Nanobody substitutions against a DUF4332 domain-containing protein from Cyanophyceae

Target sequence: MTNLQNIPKNSHPLSQLPGIPQEMADKFAASNLTHTHTLLQHCSTPQATETLAHQLQITPPQLKKWVVMANLAQLPSVGCEYCGLLLHAGIISPSQLAQTPFPRLHQQIIRLQVATTRRRDLAPSLQAVQKWVKEARSLVQQS

Starting nanobody, numbered sequentially along the chain: QVQLVESGGGLVQPGRSLRLSCAASGYTFSLAYLAWYRQAPGKQRELVASINLDDDTIYADSVKGRFTISRDNGKNTVYLQMNSLKPEDTAVYYCNVNLFDYWGQGTQVTVSS

Computed backbone of the complex, before any changes:
Amino acid sequence: MTNLQNIPKNSHPLSQLPGIPQEMADKFAASNLTHTHTLLQHCSTPQATETLAHQLQITPPQLKKWVVMANLAQLPSVGCEYCGLLLHAGIISPSQLAQTPFPRLHQQIIRLQVATTRRRDLAPSLQAVQKWVKEARSLVQQS
Amino acid sequence: QVQLVESGGGLVQPGRSLRLSCAASGYTFSLAYLAWYRQAPGKQRELVASINLDDDTIYADSVKGRFTISRDNGKNTVYLQMNSLKPEDTAVYYCNVNLFDYWGQGTQVTVSS
């Protein structure tokens, strides 16, 4: 049972992360890993990530992919909606995002969306990307 | 510290092929976004090709069908196979890792008769 007083406001159910199969969400839940913040706590080092991957019978790179998404999803404007897009566009951490020029990131996201979906009109706006970068800077400064 | 070393450039005649390599140390490619850029004299640096963690590729229109980006995560190496080279491909080619984070020093490709 999650302590209701201690759920961070930017934590999400792991089942909402892009690409998590239901079988995998069930495995996480059986290990009391139901939310992004608890996954991040359990995977604070590479060794901890490798240990958990072995327990879940998945490869460490596969688990690391979801850990990266969980880390990005803690940004309020990114959430579970954009954490996968950021990863596929080349962003693997809030620290990297905080230092990325937002117009160049937006251009890269447009290139990716055109190449994979042919739907430029579905891409996030320049202003949305700017907000992601600002939130990443704030998060990095709190550390 | 991350170091990127490009190799495989040189002087070749039009119509020939070259294969560029970029080997990384201090970084593991498994989730990386990998790209090749080029810069000709007097021009801005432009994207040539990129590949993401799921092997989605992007190519500049000027090289599509002639160039192929690939990677070997076990060797921490990204490749650019350049076929049917043209004088317009003459440039310094740069390896880029993690979307503008890390750049190599560049390797010169000169296509000249």

All structures and outcomes here are computed, not measured, with each effect resting on an interface score from a structure prediction model.

1. Q: How does Y33L, in the binder's CDR1, compare with the starting design?
A: It is superior by the score and becomes the template, the best design so far. Leucine keeps tyrosine's packing against target A89, G90 and Q108 but gives up the hydrogen bond to Q108, while binder L99 loses touch with G90. A compact nonpolar side chain may fit better here, though the contacts show no gain.

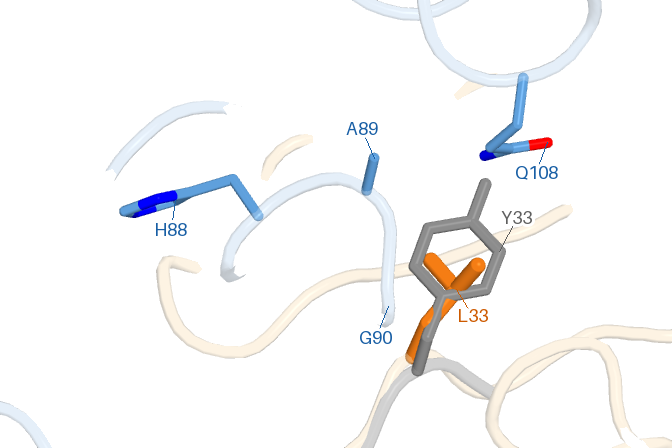
Y33L beside target H88, A89, G90 and Q108, with the old side chain gray, the new one orange and target residues blue. The close-ups each come from a single predicted structure, whose polar contacts are dashed; only those that persist from model to model count as bonds in the text.

2. Q: What do S50H and D56F do together in CDR2?
A: The variant is far inferior by the score. H50 hydrogen-bonds to target Q108, which serine only grazes, and F56 extends aspartate's contact with target T116 to L112 and A115. However, binder N52 stops packing against target H88. The added bulk may unsettle the loop, but neither substitution can be singled out.

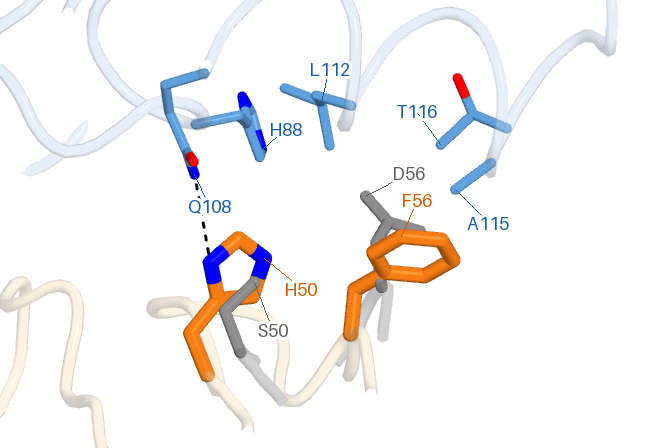
S50H and D56F near target H88, Q108, L112, A115 and T116.

3. Q: How does N98Y in CDR3 fare?
A: By the score, it is far inferior. The backbone of binder N98 hydrogen-bonds to target Q96 in the template, whereas the variant has no reliably predicted placement. A backbone bond needs no particular side chain, so the large ring may instead be crowding or reshaping the loop.

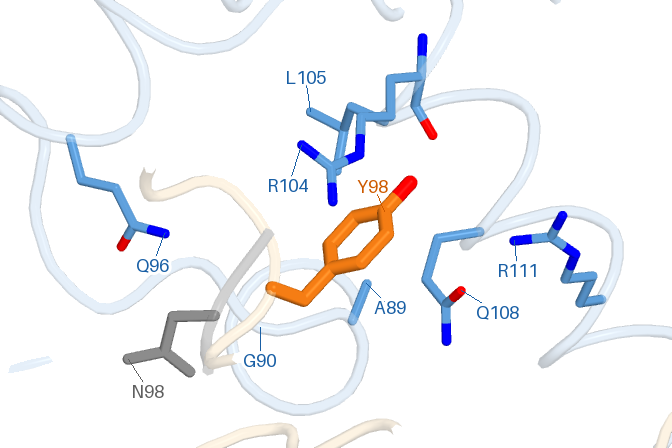
N98Y laid onto the template's pose, near target G90, Q96, R104 and Q108.

4. Q: What follows from S30D in CDR1 with L53F in CDR2?
A: The pair is superior by the score, and both enter the template. Where serine only brushes target P61, D30 forms a salt bridge with target K64. F53 offers a broader, flat surface to leucine's partners, target K65, L87 and H88. Binder D54 loses its salt bridge with K65, a cost that either substitution, or both, may offset.

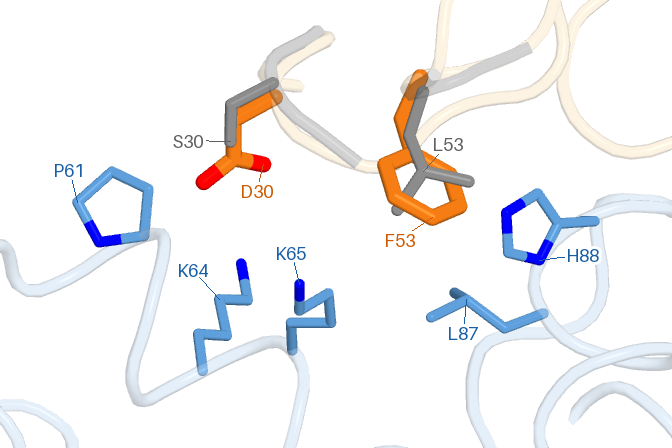
S30D and L53F among target P61, K64, K65, L87 and H88.

5. Q: How do S50G and F53M in CDR2 compare with the new template?
A: They are far inferior by the score, and the model cannot place the variant with confidence. Glycine removes the hydroxyl through which binder S50 now hydrogen-bonds to target Q108. Methionine replaces the rigid ring against target K65, L87 and H88 with a flexible chain. Either loss could be responsible.

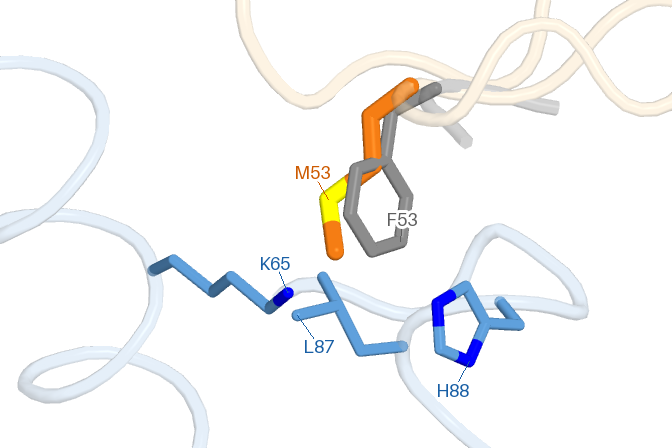
F53M beside target K65, L87 and H88.

6. Q: What happens when L33Y returns tyrosine to CDR1?
A: The result is inferior by the score. Leucine here touches target G90 and Q108, while tyrosine also reaches H88 and A89 and hydrogen-bonds to Q108. Yet binder S50 loses its own bond to Q108, and the backbone of binder L99 loses one to target R104. Leucine is thus preferred in two backgrounds, perhaps because it leaves its neighbors more room.

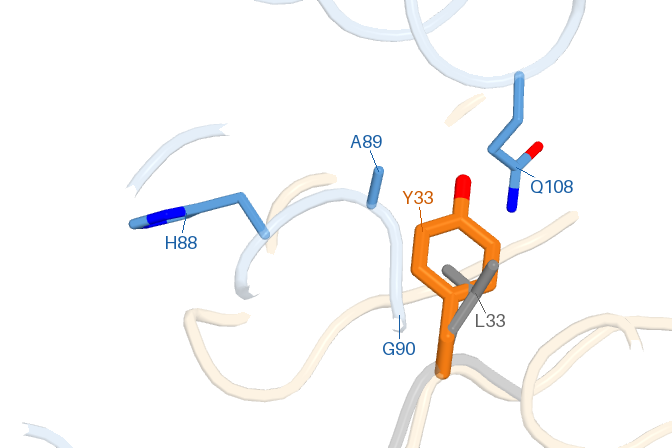
L33Y next to target H88, A89, G90 and Q108.

7. Q: What is the effect of the binder substitution N96F in CDR3?
A: The score rates it far inferior. Asparagine only skims target R104, and phenylalanine finds no lasting partner. Binder L99 gains target I92, but binder L33, S50 and D56 lose contacts with target G90, Q108 and L112, respectively. Such scattered losses suggest that the ring shifts the binding face.

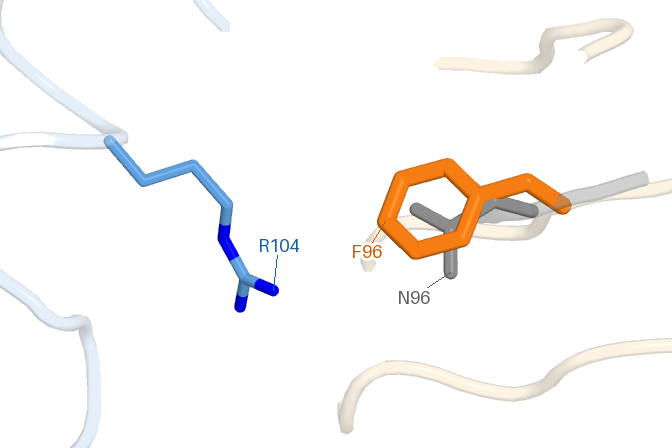
Binder N96F near target R104.

8. Q: How does the design respond to Y27F in CDR1 and F100R in CDR3?
A: It is about level by the score, so the template stays. Y27 is only marginally in touch with target I92, and F27 has no consistent contact. Position 100 trades packing against target Q96 for a backbone hydrogen bond to target R104. Neither original side chain seems essential here, although opposing effects could cancel.

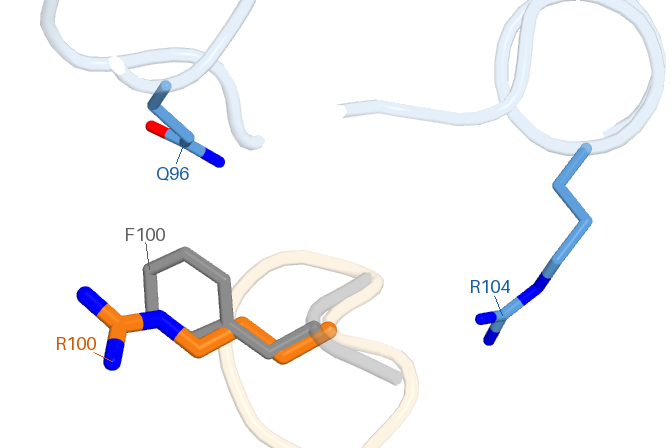
F100R with target Q96 and R104.

9. Q: What does F53W do in CDR2?
A: This variant is far inferior by the score. Tryptophan meets the same target residues as phenylalanine: K65, L87 and H88. Around it, binder N52 loses packing against H88, D54 its hydrogen bond to H88, and S50 its bond to target Q108. The double ring appears too large to fit without displacing its neighbors.

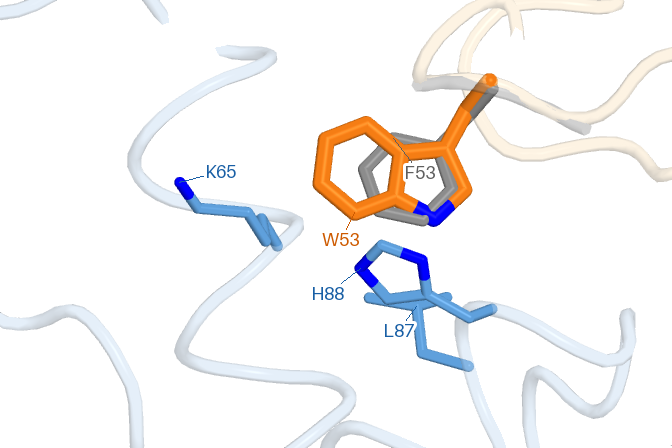
F53W against target K65, L87 and H88.

10. Q: Where do L31F in CDR1 and L99F in CDR3 leave the design?
A: They leave it inferior by the score. F31 adds target L87 to leucine's contacts with K64 and K65. F99 keeps target L105 and Q108 and adds packing with I91, T100 and R104, but lacks the backbone hydrogen bond to R104. Touching more residues need not mean a better fit, and the cost cannot be assigned to one ring.

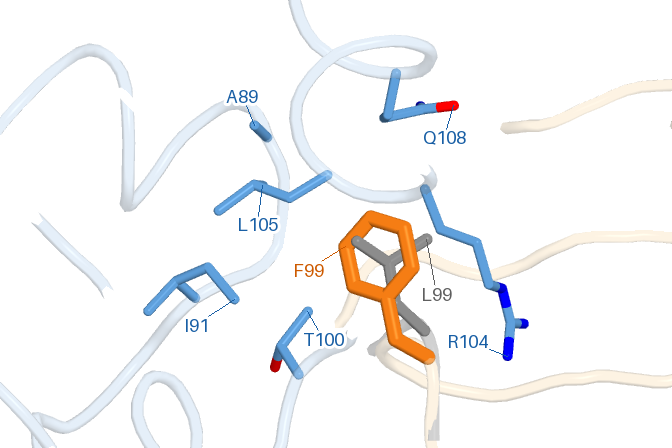
L99F among target I91, T100, R104, L105 and Q108.

11. Q: How do F53R in CDR2 and F100Q in CDR3 perform?
A: Together they are far inferior by the score, with no dependable model of the complex. The template's rings at 53 and 100 rest on target K65, L87 and H88 and on target Q96, respectively. Arginine would bring positive charge close to K65, a plausible source of repulsion, but glutamine may also contribute.

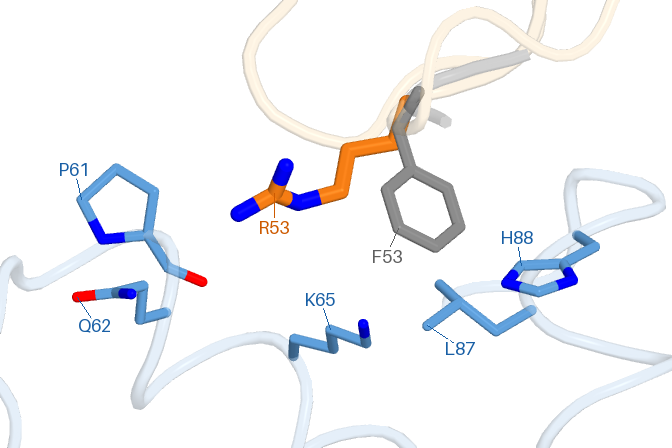
F53R near target K65, L87 and H88.

12. Q: What comes of I58K in CDR2 with F100S in CDR3?
A: By the score the pair is far inferior, and its position on the target is uncertain. Binder I58 lies against target R111 and L112, where lysine would replace nonpolar packing with a charge that R111 could repel. Serine also removes the ring that meets target Q96, so the cause remains shared or unresolved.

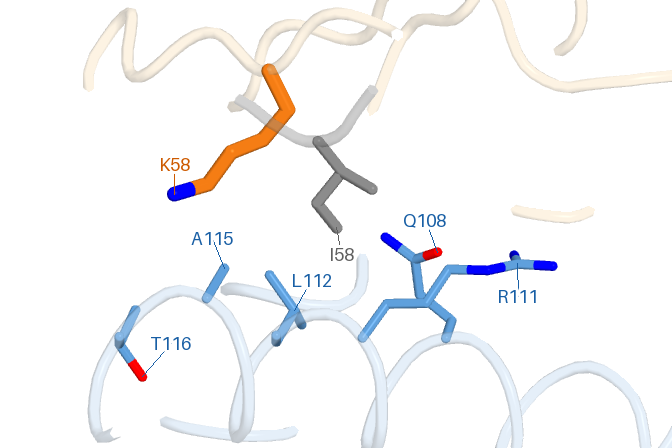
I58K beside target R111, L112, A115 and T116.

13. Q: How does the combination of D56I in CDR2 and D101A in CDR3 fare?
A: It is superior by the score, and both substitutions are carried forward. Isoleucine keeps aspartate's contacts with target L112 and T116, and plausibly suits this uncharged patch better. Binder D101 only grazes target R104, and alanine makes no regular contact. Nearby, binder F100 moves from target Q96 to R104, while binder L99 loses target L105 and its backbone bond to R104. The gain belongs to the pair.

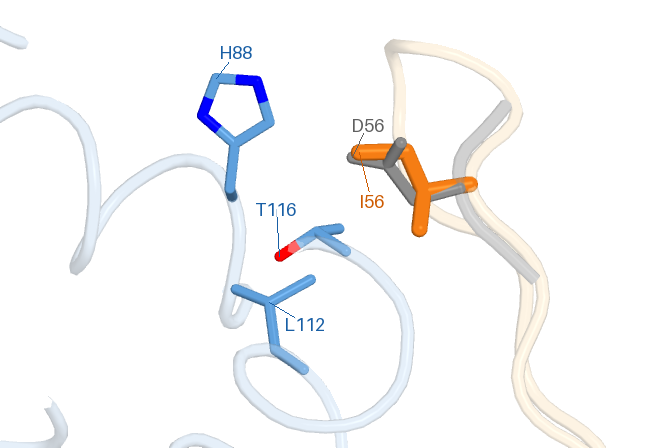
D56I near target H88, L112 and T116.

14. Q: What do I56Y in CDR2 and F100T in CDR3 change?
A: The variant is inferior by the score. Y56 adds target A115 to L112 and T116, but binder D54 loses its hydrogen bond to target H88. At binder position 100, packing against target P101 and R104 gives way to a backbone bond with R104. Binder N96, N98 and L99 gain contacts with target R104, Q96 and T100, respectively, which apparently do not make up for the losses.

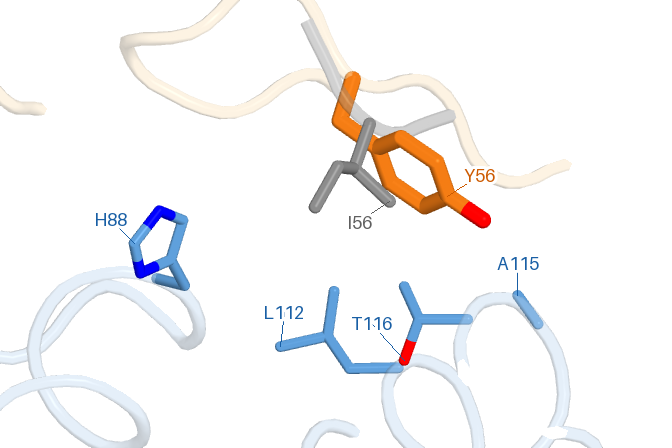
I56Y near target H88, L112, A115 and T116.

15. Q: What is the outcome of L31D in CDR1 with S50L in CDR2?
A: The score finds it far inferior, and no trustworthy arrangement emerges. Binder L31 now nestles against target K64, K65, V68 and L87. Aspartate might attract the lysines, but would be poorly matched to valine and leucine. L50, meanwhile, cannot make serine's hydrogen bond to target Q108. Either substitution could account for the drop.

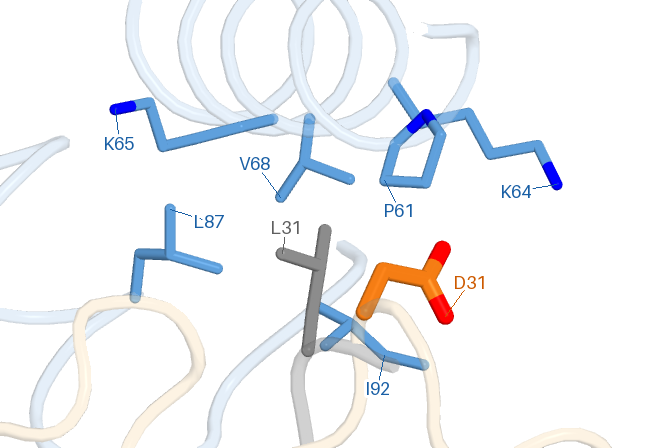
L31D among target K64, K65, V68 and L87.

16. Q: How does L31R in CDR1 do on its own?
A: It is far inferior by the score, and the predicted docking is unreliable. Arginine would put positive charge beside target K64 and K65 while giving up leucine's nonpolar fit with V68 and L87. This site probably favors hydrophobic packing, including against the carbon chains of the lysines.

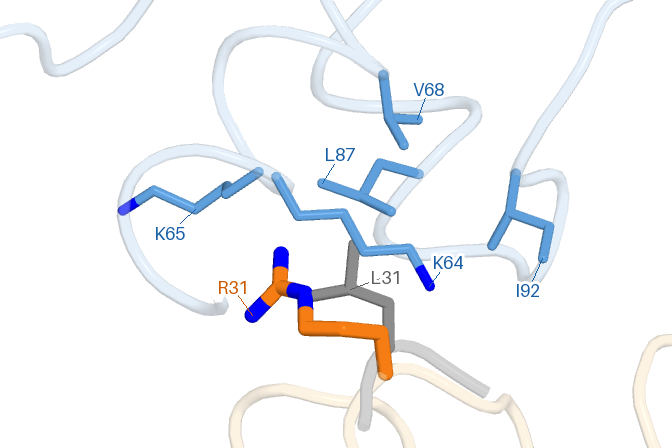
L31R laid onto the template's pose, near target K64, K65, V68 and L87.

17. Q: What results from L31F in CDR1 with I56L in CDR2?
A: This pair is inferior by the score. F31 keeps target K64, K65 and L87 but misses V68, and L56 keeps target T116 but misses L112. Binder D54 loses its hydrogen bond to target H88, although binder L99 regains target L105. Both substitutions stay hydrophobic, so shape is the likely issue, at one position or both.

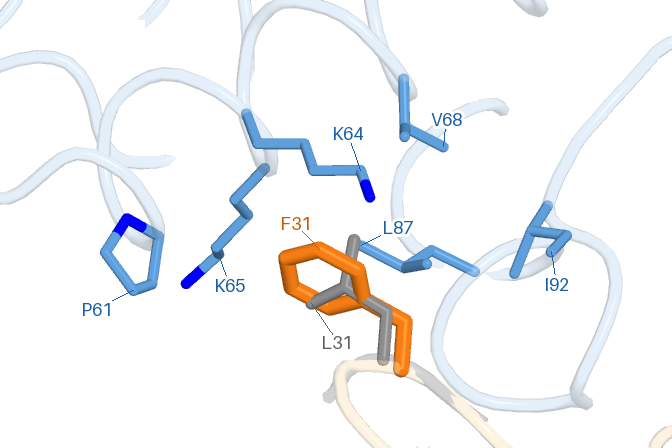
L31F beside target K64, K65, V68 and L87.

The best design overall is variant 13, which carries S30D, Y33L, L53F, D56I and D101A. By the score it is far superior to the start, and its interface is predicted with confidence.

Final sequence: QVQLVESGGGLVQPGRSLRLSCAASGYTFDLALLAWYRQAPGKQRELVASINFDDITIYADSVKGRFTISRDNGKNTVYLQMNSLKPEDTAVYYCNVNLFAYWGQGTQVTVSS

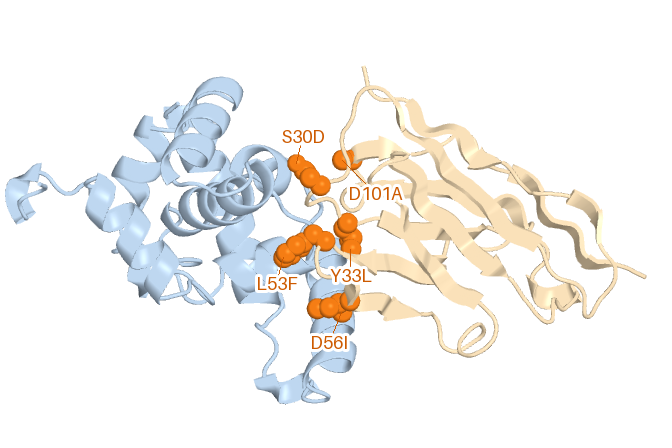
The final complex, with the target pale blue, the binder pale orange and the side chains that differ from the start as orange spheres.

For this target, the predictions favor closely fitting nonpolar side chains supported by a few polar bonds. Around target K64, K65, V68, L87 and H88, they favor leucine at binder position 31 and phenylalanine at 53, with D30 pairing with K64, and N52 and D54 hydrogen-bonding to H88. At target Q108, they favor compact L33 and small, polar S50. Binder I56, I58 and framework L47 cover target R111, L112 and T116, while L99 meets target I91 and Q108. Binder F100 rests on target P101 and R104 but may be replaceable. Several of these preferences come only from paired substitutions, and N52, D54 and L47 are never varied.

The predictions argue most directly against arginine at binder position 31, tyrosine at 33 or 98, tryptophan at 53 and phenylalanine at 96. Paired variants also caution against replacing S50, adding positive charge at 53 or 58, and placing aromatic rings at 31 or 56. Extra contacts are best avoided when they cost the modelled bonds to target H88 or the one between binder S50 and target Q108.